# An antibody Fv against an ACT domain-containing protein

The surface this binder covers runs from a helix, through the loop that follows it, to a short strand, and mixes methionines and other hydrophobic side chains with charged ones. It belongs to an ACT domain-containing protein from Peptostreptococcaceae, and the sequence used may be just one domain of that protein. All structures and binding effects described here come from computer prediction, with none measured in a laboratory.

Target sequence: MRTLNFTLRNGMDSMVRVMSLLRRKGFDIKQIRLSGNMLEFEIAEEFSMTVLNNVSKLADVTYIAA

Starting Fv: VH: QVQLQESGPGLVKPSETLSLTCTVSGGSISSSYYEWGWIRQPPGKGLEWIGSIFFTGIATYNPSLKSRVTISVDTSKNQFSLKMNSMTAADTAVYYCARQSFGYDSDTGLIYGLIADYWGQGTLVTVSS VL: QSALTQPPSVSGAPGQRVAISCTGSSANILAWNYIHWYQQLPRTAPKLLIYGDSNRASGVPDRFSGSQSGTSASLVITGLQPEDEADYFCQSFEFNRGIYVFGTGTKVTVL

In silico complex, binder last:
Amino acid sequence: MRTLNFTLRNGMDSMVRVMSLLRRKGFDIKQIRLSGNMLEFEIAEEFSMTVLNNVSKLADVTYIAA
Amino acid sequence: QVQLQESGPGLVKPSETLSLTCTVSGGSISSSYYEWGWIRQPPGKGLEWIGSIFFTGIATYNPSLKSRVTISVDTSKNQFSLKMNSMTAADTAVYYCARQSFGYDSDTGLIYGLIADYWGQGTLVTVSS
Amino acid sequence: QSALTQPPSVSGAPGQRVAISCTGSSANILAWNYIHWYQQLPRTAPKLLIYGDSNRASGVPDRFSGSQSGTSASLVITGLQPEDEADYFCQSFEFNRGIYVFGTGTKVTVL
């Protein structure tokens, strides 16, 4: 299991779009948390890069830059 | 204080199309927190989810019913609707509309959804000649 | 394939404890998904009772509790009351398929 974290532009509205994408693509996720604009959830390790790549392309998502 | 009310015919002939409407009052159908669903219950039997629709028009369906079901939304009337083709006696049931929540808990940040947190009264639809 | 199986009926005297199981047809359904519970009083629509395995909906007495363990979830009613006589349904939302799955339903009879 691996936890992914995303910063969203518009809280719950952006979260719904992310969730809709993941449902359409058929990924299992759990432990979904939204704190303000910080979205996190757990997925199986083998899908982590695919999910990261798909979700990061949404306009609703900004990464935390290092 | 949100209320859901089903409307439509109580009797449908075999092979014909069922058409039901759910009117939402006390709240807006245009909400990021909710989907709007149809659930049915044959007399004396369990609950079967038919399908759900988001206010943008994106719908999901029970795979066993998908070939003959269409759900639509009219945000200007605060309504969503069900069409089910090719009705048979096995489709006789109480049909409920429901509000379906993502189940967001702002205290913990957890999303438990999706759950049906408000239900209409239900309407009996009988399929008979 | 996804199914949630419940016993058809359980019974108890007033004040007793009853438990209702909800068992997934595959090991994955409960590993990835929360279980929610609904109460349906005679000739009424279902009402949300428990969500997220163990959280009581607003106004639900604490004699109702839920838990999940592996491939099974449980609804427990302690201090059984005559007004608890109803049908009870578990439900999951399978995120990966985008579908709602209801349990087969359990009739609780108060003796």

Binder residues are marked heavy or light and numbered sequentially along each chain, without an antibody numbering scheme. Each round edits the incumbent, the best design so far, and is compared with it.

## The heavy chain on the helix and strand

What follows from heavy Y33H/E35N/Y104D, with two edits in CDR-H1 and one in CDR-H3?

Predicted affinity is far lower, and the starting design remains the incumbent. There, heavy Tyr33 packs against target Met12, and heavy Glu35 forms a salt bridge with target Arg23. Heavy Tyr104 lies against target Met12 and Leu34 and hydrogen bonds to the Leu34 backbone. The variant cannot be placed confidently, so its contacts are unknown. Asparagine removes the charge opposite Arg23, and aspartate brings a short, charged group to a hydrophobic patch; either could contribute.

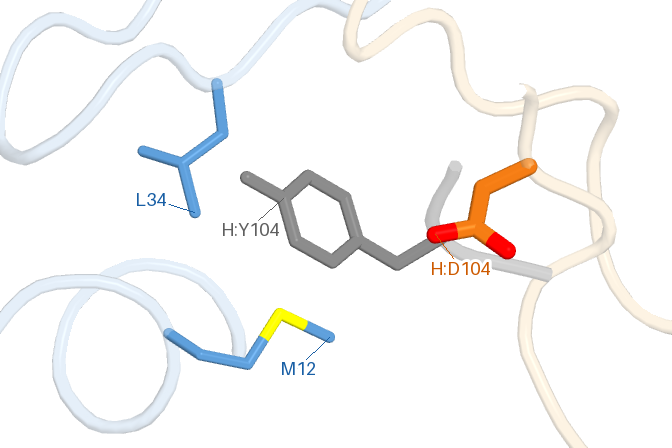
Heavy Y104D near target Met12 and Leu34, with the variant laid onto the earlier pose, the old side chain gray, the new one orange and target residues blue. Here and below, any dashes link polar atoms that lie close in one sampled model; the text counts only contacts that most of the models share.

How does the design respond to heavy F54Y/F102Y, which adds a hydroxyl to a ring in both CDR-H2 and CDR-H3?

It ranks far better and becomes the incumbent. Heavy Tyr54 rests on target Val16, as the phenylalanine did. At heavy 102, phenylalanine lay against target Met12 and Val16, whereas tyrosine packs on Met15, Val16 and Met19 and hydrogen bonds to Arg23. A hydrophobic ring with a polar tip plausibly suits this stretch of helix, although the two edits are not tested separately.

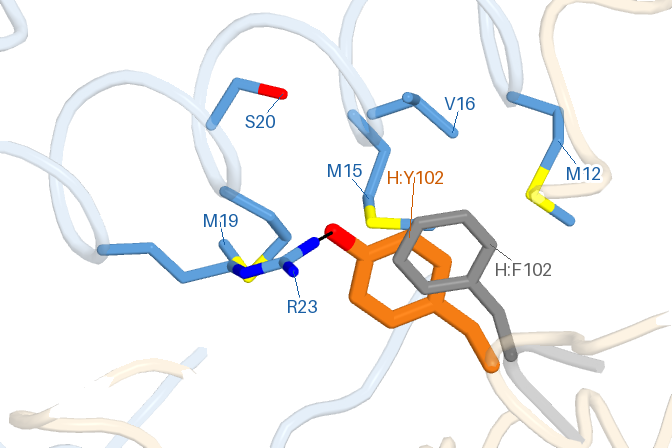
Heavy F102Y beside target Met12, Met15, Val16, Met19, Ser20 and Arg23.

What happens with heavy T60L/Y104R/G109T, in CDR-H2 and CDR-H3?

The model finds this variant far less likely to bind, and the incumbent stays. Heavy Thr60 only grazes target Arg23, but heavy Tyr104 covers target Met12 and Leu34, and heavy Gly109 makes a backbone-to-backbone hydrogen bond with Leu34. No reliable pose emerges after the edits. Arginine, like aspartate earlier, may be a poor substitute for the ring at 104, and a branched threonine could disturb the backbone shape that glycine allows.

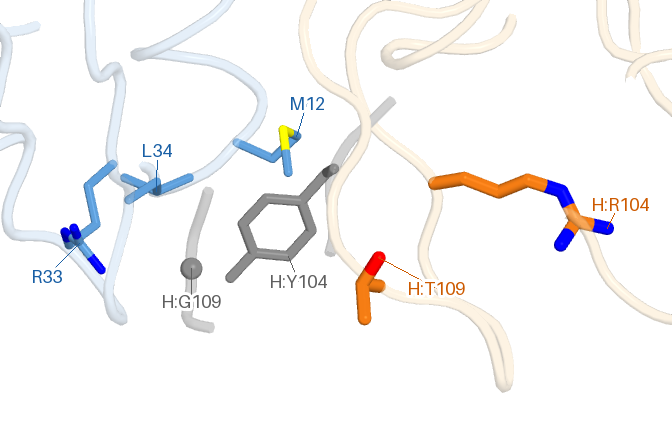
Heavy Y104R/G109T near target Met12, Arg33 and Leu34, with the variant laid onto the earlier pose.

What is the effect of heavy S32A/L114F, in CDR-H1 and CDR-H3?

The pair is predicted to be very harmful and is dropped. Heavy Ser32 hydrogen bonds to target Asp13, while alanine only packs against it. Heavy Leu114 brushes target Arg23, and phenylalanine keeps no steady contact. The hydrogen bond from heavy Tyr102 to Arg23 also disappears. These modest changes do not readily explain so large a fall.

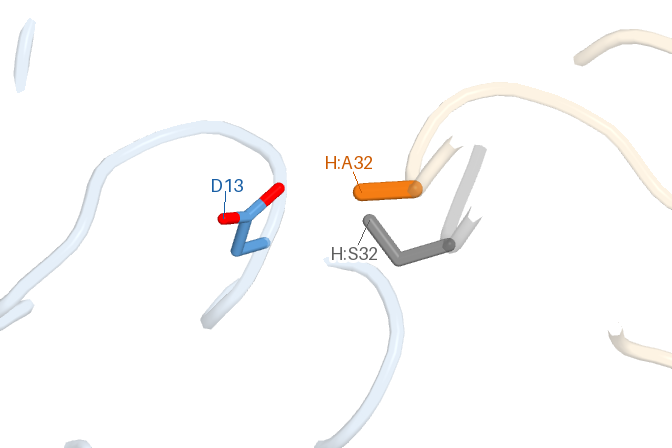
Heavy S32A beside target Asp13.

## The light chain along the loop

How does light W32Y/F95W/N96V, in CDR-L1 and CDR-L3, compare?

It ranks far worse, leaving the incumbent in place. Light Trp32 spreads over target Met1, Asp28, Ile29, Lys30 and Ile43; tyrosine retains only Lys30. Light Phe95 sits among target Met19, Leu22, Arg23 and Ile29, while tryptophan packs on Met19 and Ile32 and bonds to Arg23 through its backbone. Light Val96 adds target Gly26 and Phe27 to the asparagine's contact with Asp28.

The heavy chain adjusts too: its Tyr102 loses target Met19 and Arg23, and its Tyr104 loses Met12. Gains elsewhere, including a hydrogen bond from light Tyr34 to target Gln31, apparently do not compensate.

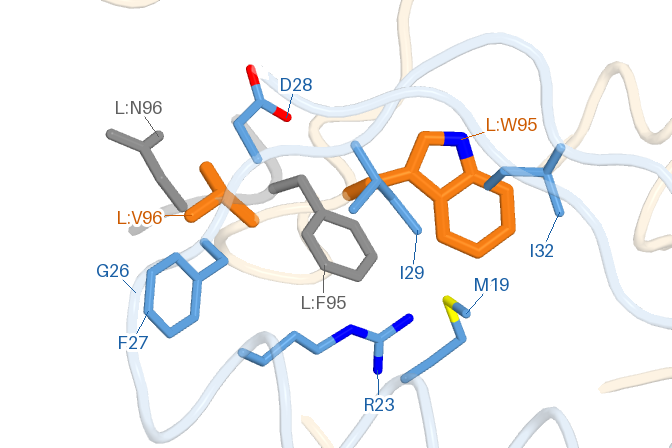
Light F95W/N96V with target Met19, Arg23, Gly26, Phe27, Asp28, Ile29 and Ile32.

And what of light W32N/F95L/N96S, at the same positions?

Predicted affinity is much lower, so these edits are discarded. Light Asn32 touches only target Lys30. Light Leu95 keeps target Arg23 and Ile29 but loses Met19 and Leu22, and light Ser96 stays on Asp28. Heavy Tyr102 again loses its bond to Arg23. Together, these two rounds suggest that tryptophan's broad face suits the loop and that phenylalanine fits between helix and loop, though neither position is changed alone.

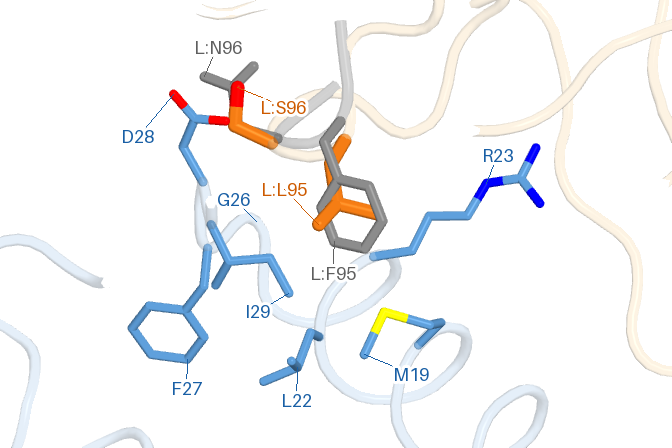
Light F95L/N96S with target Met19, Leu22, Arg23, Gly26, Phe27, Asp28 and Ile29.

## CDR-H3 and the surrounding loops

Where does heavy S32M/Y102V with light N96D leave the design?

It is far less likely to bind, by the model, and the incumbent holds. The edits replace heavy Ser32, which bonds to target Asp13, heavy Tyr102 on the helix, and light Asn96 against target Asp28. The variant has no dependable pose. Valine is probably too short to cover Met15, Val16 and Met19 as tyrosine does, and the new aspartate could repel Asp28.

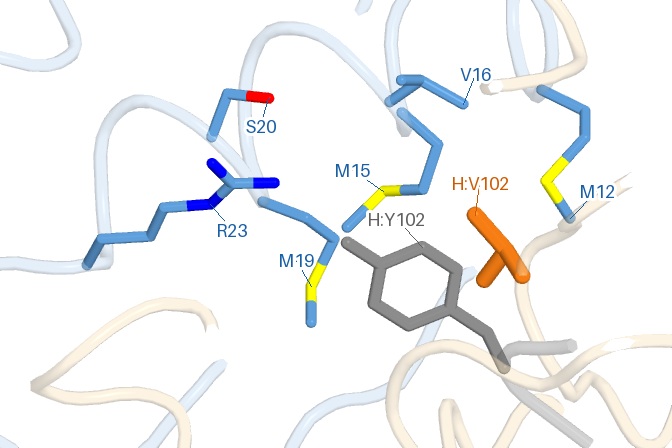
Heavy Y102V with target Met12, Met15, Val16, Met19, Ser20 and Arg23.

What does the model make of heavy E35K/Y102H?

The pair ranks far worse and is not kept. Heavy Glu35 pairs with target Arg23, so lysine would put like charges together. Histidine is smaller and more polar than heavy Tyr102 and may cover the helix's methionines less well. Both explanations are inferences, since the variant's placement is uncertain.

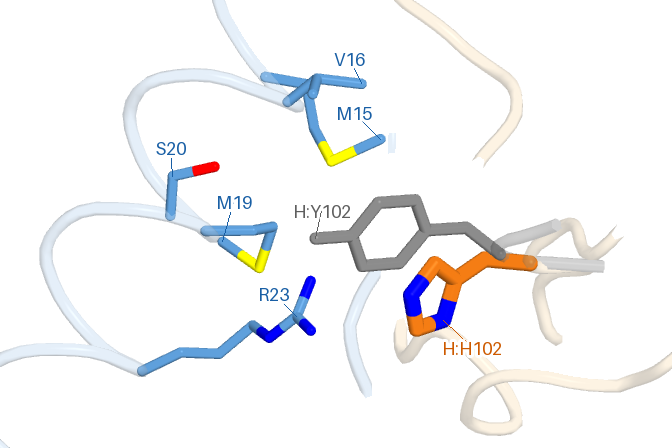
Heavy Y102H near target Met15, Val16, Met19, Ser20 and Arg23, with the variant laid onto the earlier pose.

How does heavy L110D with light N96T fare?

Predicted affinity falls steeply, and the incumbent is unchanged. Heavy Leu110 packs against target Arg33 and light Asn96 against target Asp28, but the variant yields no trustworthy pose. An aspartate near an arginine might seem attractive, yet leucine may be using the arginine's hydrocarbon stem, which aspartate would cover poorly. The threonine's share of the loss is unknown.

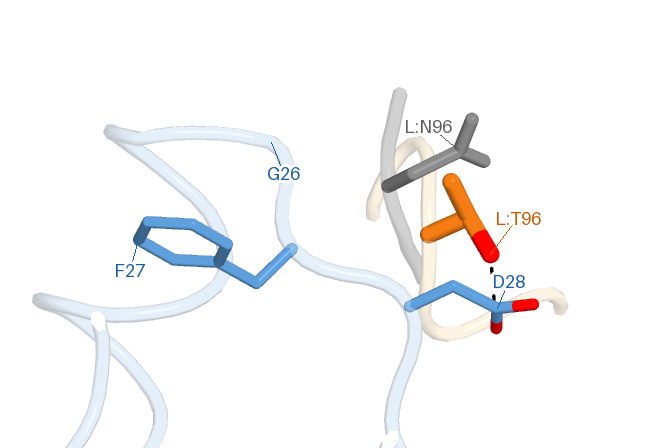
Light N96T near target Gly26, Phe27 and Asp28.

## Around the target's charged side chains

What comes of heavy S32G with light F93Y?

The pair is predicted to be harmless, ranking about level with the incumbent, which stays. Heavy Gly32 gives up the serine's hydrogen bond to target Asp13 and only skims the helix. Light Tyr93 hydrogen bonds to target Arg23, which the phenylalanine scarcely reached. Heavy Tyr54 also gains packing and a hydrogen bond with target Arg17, and heavy Ile58 meets Arg24. Gains may offset the loss, or the serine's bond may matter little.

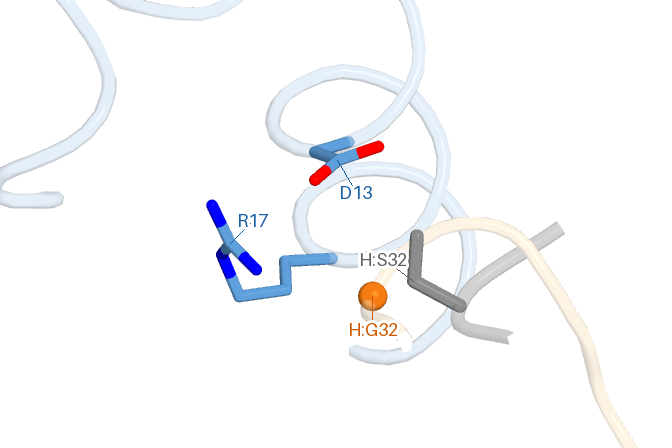
Heavy S32G near target Asp13 and Arg17.

What changes with heavy Y33R/T60F and light I29N?

Predicted affinity is higher, and all three edits enter the new incumbent. Heavy Arg33 keeps the tyrosine's packing on target Met12 and adds a salt bridge to Asp13, a natural pairing for a long stem with a charged tip. Heavy Phe60 lies against target Arg23 and Arg24, where threonine hardly made contact. Light position 29 has no steady contact before or after.

Elsewhere, heavy Ile111 gains target Met12 and Leu34, and the light Gly98 backbone bonds to Arg23. Heavy Tyr102 loses its own bond to Arg23, so that bond appears dispensable. No single edit can be given the credit.

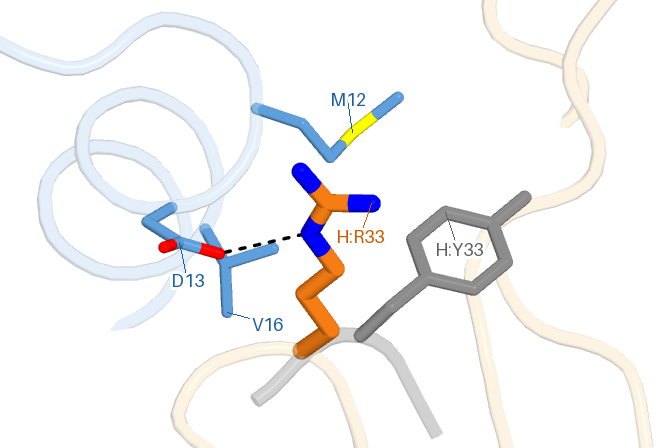
Heavy Y33R with target Met12, Asp13 and Val16.

What results from heavy S32W/I111V with light N96I?

This combination ranks better and takes over as the incumbent. Heavy Trp32 trades the hydrogen bond to target Asp13 for packing across Asp13 and Arg17. Heavy Val111 preserves the backbone pairing and packing with target Ile32, giving up Met12, Met15 and Leu34 while gaining Arg33. Light Ile96 sits on target Asp28, as asparagine did. The broad tryptophan ring may supply useful coverage of the helix, but its effect is not isolated.

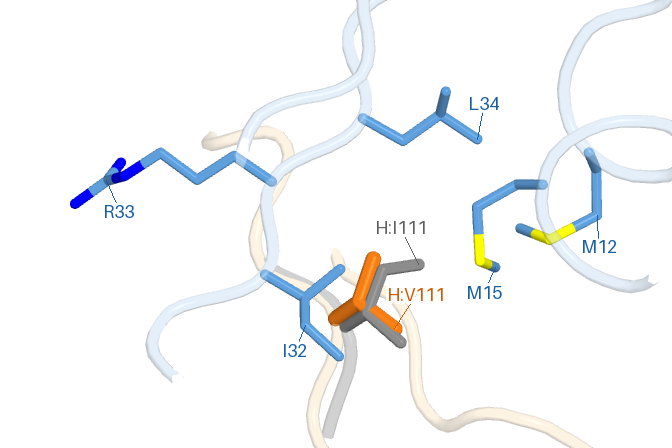
Heavy I111V with target Met12, Met15, Ile32, Arg33 and Leu34.

How do three tryptophans, heavy R33W/F60W and light Y100W, affect the design?

They are predicted to be strongly harmful, and the incumbent remains. Heavy Arg33 now packs on target Met12 without its earlier salt bridge, and tryptophan extends that packing to Met15 and Val16. Heavy Phe60 covers target Ser20, Arg23 and Arg24, whereas tryptophan loses Arg24. Light Trp100 loses the tyrosine's faint touch on Arg23. The added bulk may fit poorly, but the contacts alone do not account for the size of the drop.

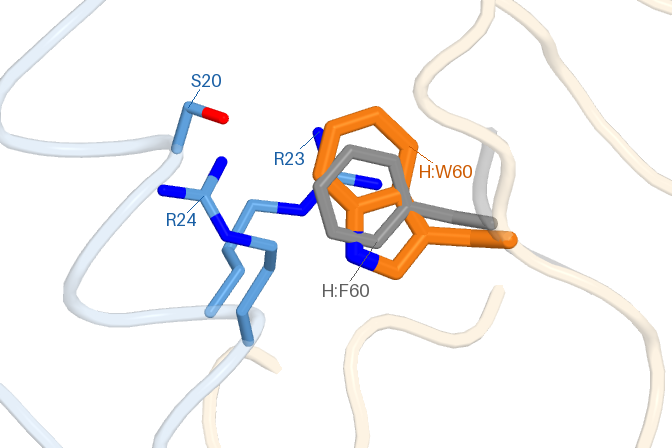
Heavy F60W with target Ser20, Arg23 and Arg24.

What is predicted for heavy F60W/V111W with light F95Y?

By the model, binding is far less likely, and the variant is set aside. The Fv adopts a different pose. Heavy Trp111 leaves target Ile32 and Arg33, packing on Lys57 and pairing with the backbone of Lys57 and Ala59. Heavy Trp60 retains only target Arg24. Light Tyr95 lands on target Arg17 and Ser20, away from the phenylalanine's site among Met19, Arg23, Ile29 and Ile32. The original arrangement may lack room for these larger side chains.

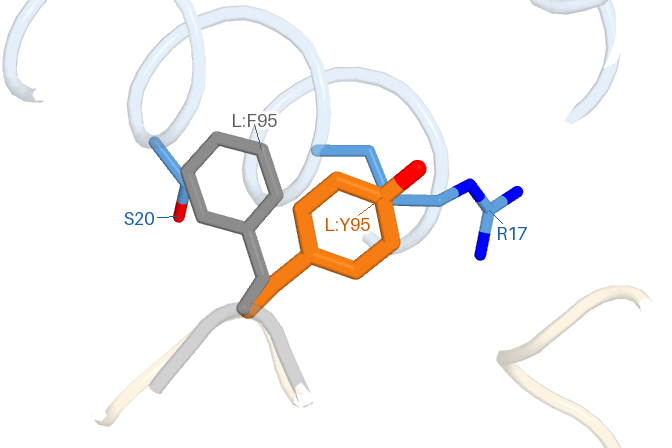
Light F95Y near target Arg17 and Ser20, with the old binder laid onto the new pose.

How does heavy I58H/L114S with light I96L turn out?

It ranks worse, so the incumbent stands. Heavy position 58 grazes target Arg24 with either side chain. Heavy Ser114 loses the leucine's marginal contact with target Arg23, and light Leu96 packs on Asp28 as isoleucine does. Such small differences leave the result unexplained.

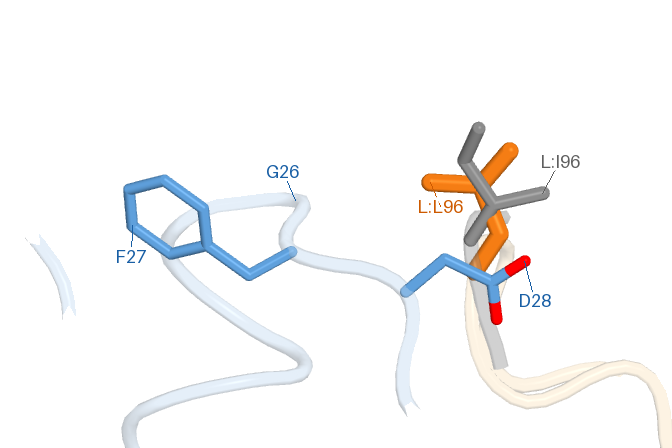
Light I96L with target Gly26, Phe27 and Asp28.

## The resulting complex

The overall best design carries heavy S32W/Y33R/F54Y/T60F/F102Y/I111V and light I29N/N96I. It ranks far better than the start, and its interface is predicted with confidence.

Its sequence: VH: QVQLQESGPGLVKPSETLSLTCTVSGGSISSWRYEWGWIRQPPGKGLEWIGSIYFTGIAFYNPSLKSRVTISVDTSKNQFSLKMNSMTAADTAVYYCARQSYGYDSDTGLVYGLIADYWGQGTLVTVSS VL: QSALTQPPSVSGAPGQRVAISCTGSSANNLAWNYIHWYQQLPRTAPKLLIYGDSNRASGVPDRFSGSQSGTSASLVITGLQPEDEADYFCQSFEFIRGIYVFGTGTKVTVL

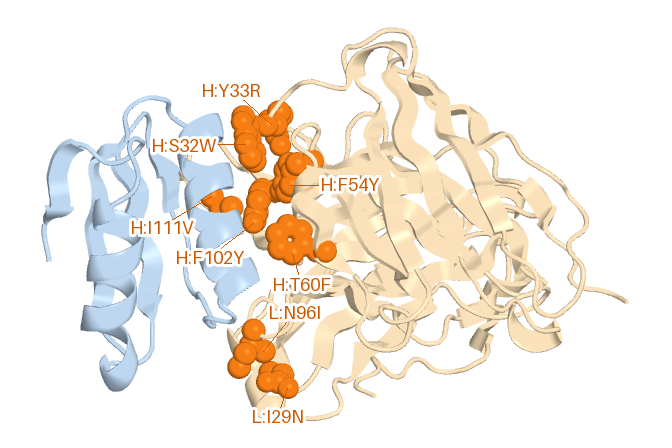
The whole final complex, with the target pale blue, the binder pale orange and side chains that differ from the start as orange spheres.

## What this target wants from a binder

On the helix, the predictions favor aromatic coverage: heavy Tyr102 over target Met15, Val16 and Met19, heavy Tyr54 on Val16, and heavy Trp32 across Asp13 and Arg17. Heavy Arg33 supplies a long side chain against Met12. Target Arg23 is a hub, met by the negative charge of heavy Glu35, the rings of heavy Phe60 and light Phe93 and Phe95, and the backbone of light Gly98.

Along the strand, the favored designs keep backbone hydrogen bonds from heavy Gly109 and Val111 to target Leu34 and Ile32, with heavy Tyr104 bridging Met12 and Leu34 and hydrophobic heavy Leu110 against Arg33. On the loop, the best design places light Trp32 and Asn33 at target Lys30 and light Ile96 at Asp28.

The predictions disfavor variants that remove the negative charge at heavy 35, put charges at heavy 104 or 110, shrink heavy 102, or bring tryptophan to heavy 33, 60 or 111. The same holds for the replacements tried at heavy 109 and 114 and light 32 and 95. Because every round combines edits, these preferences are firmer for the combinations than for any one residue.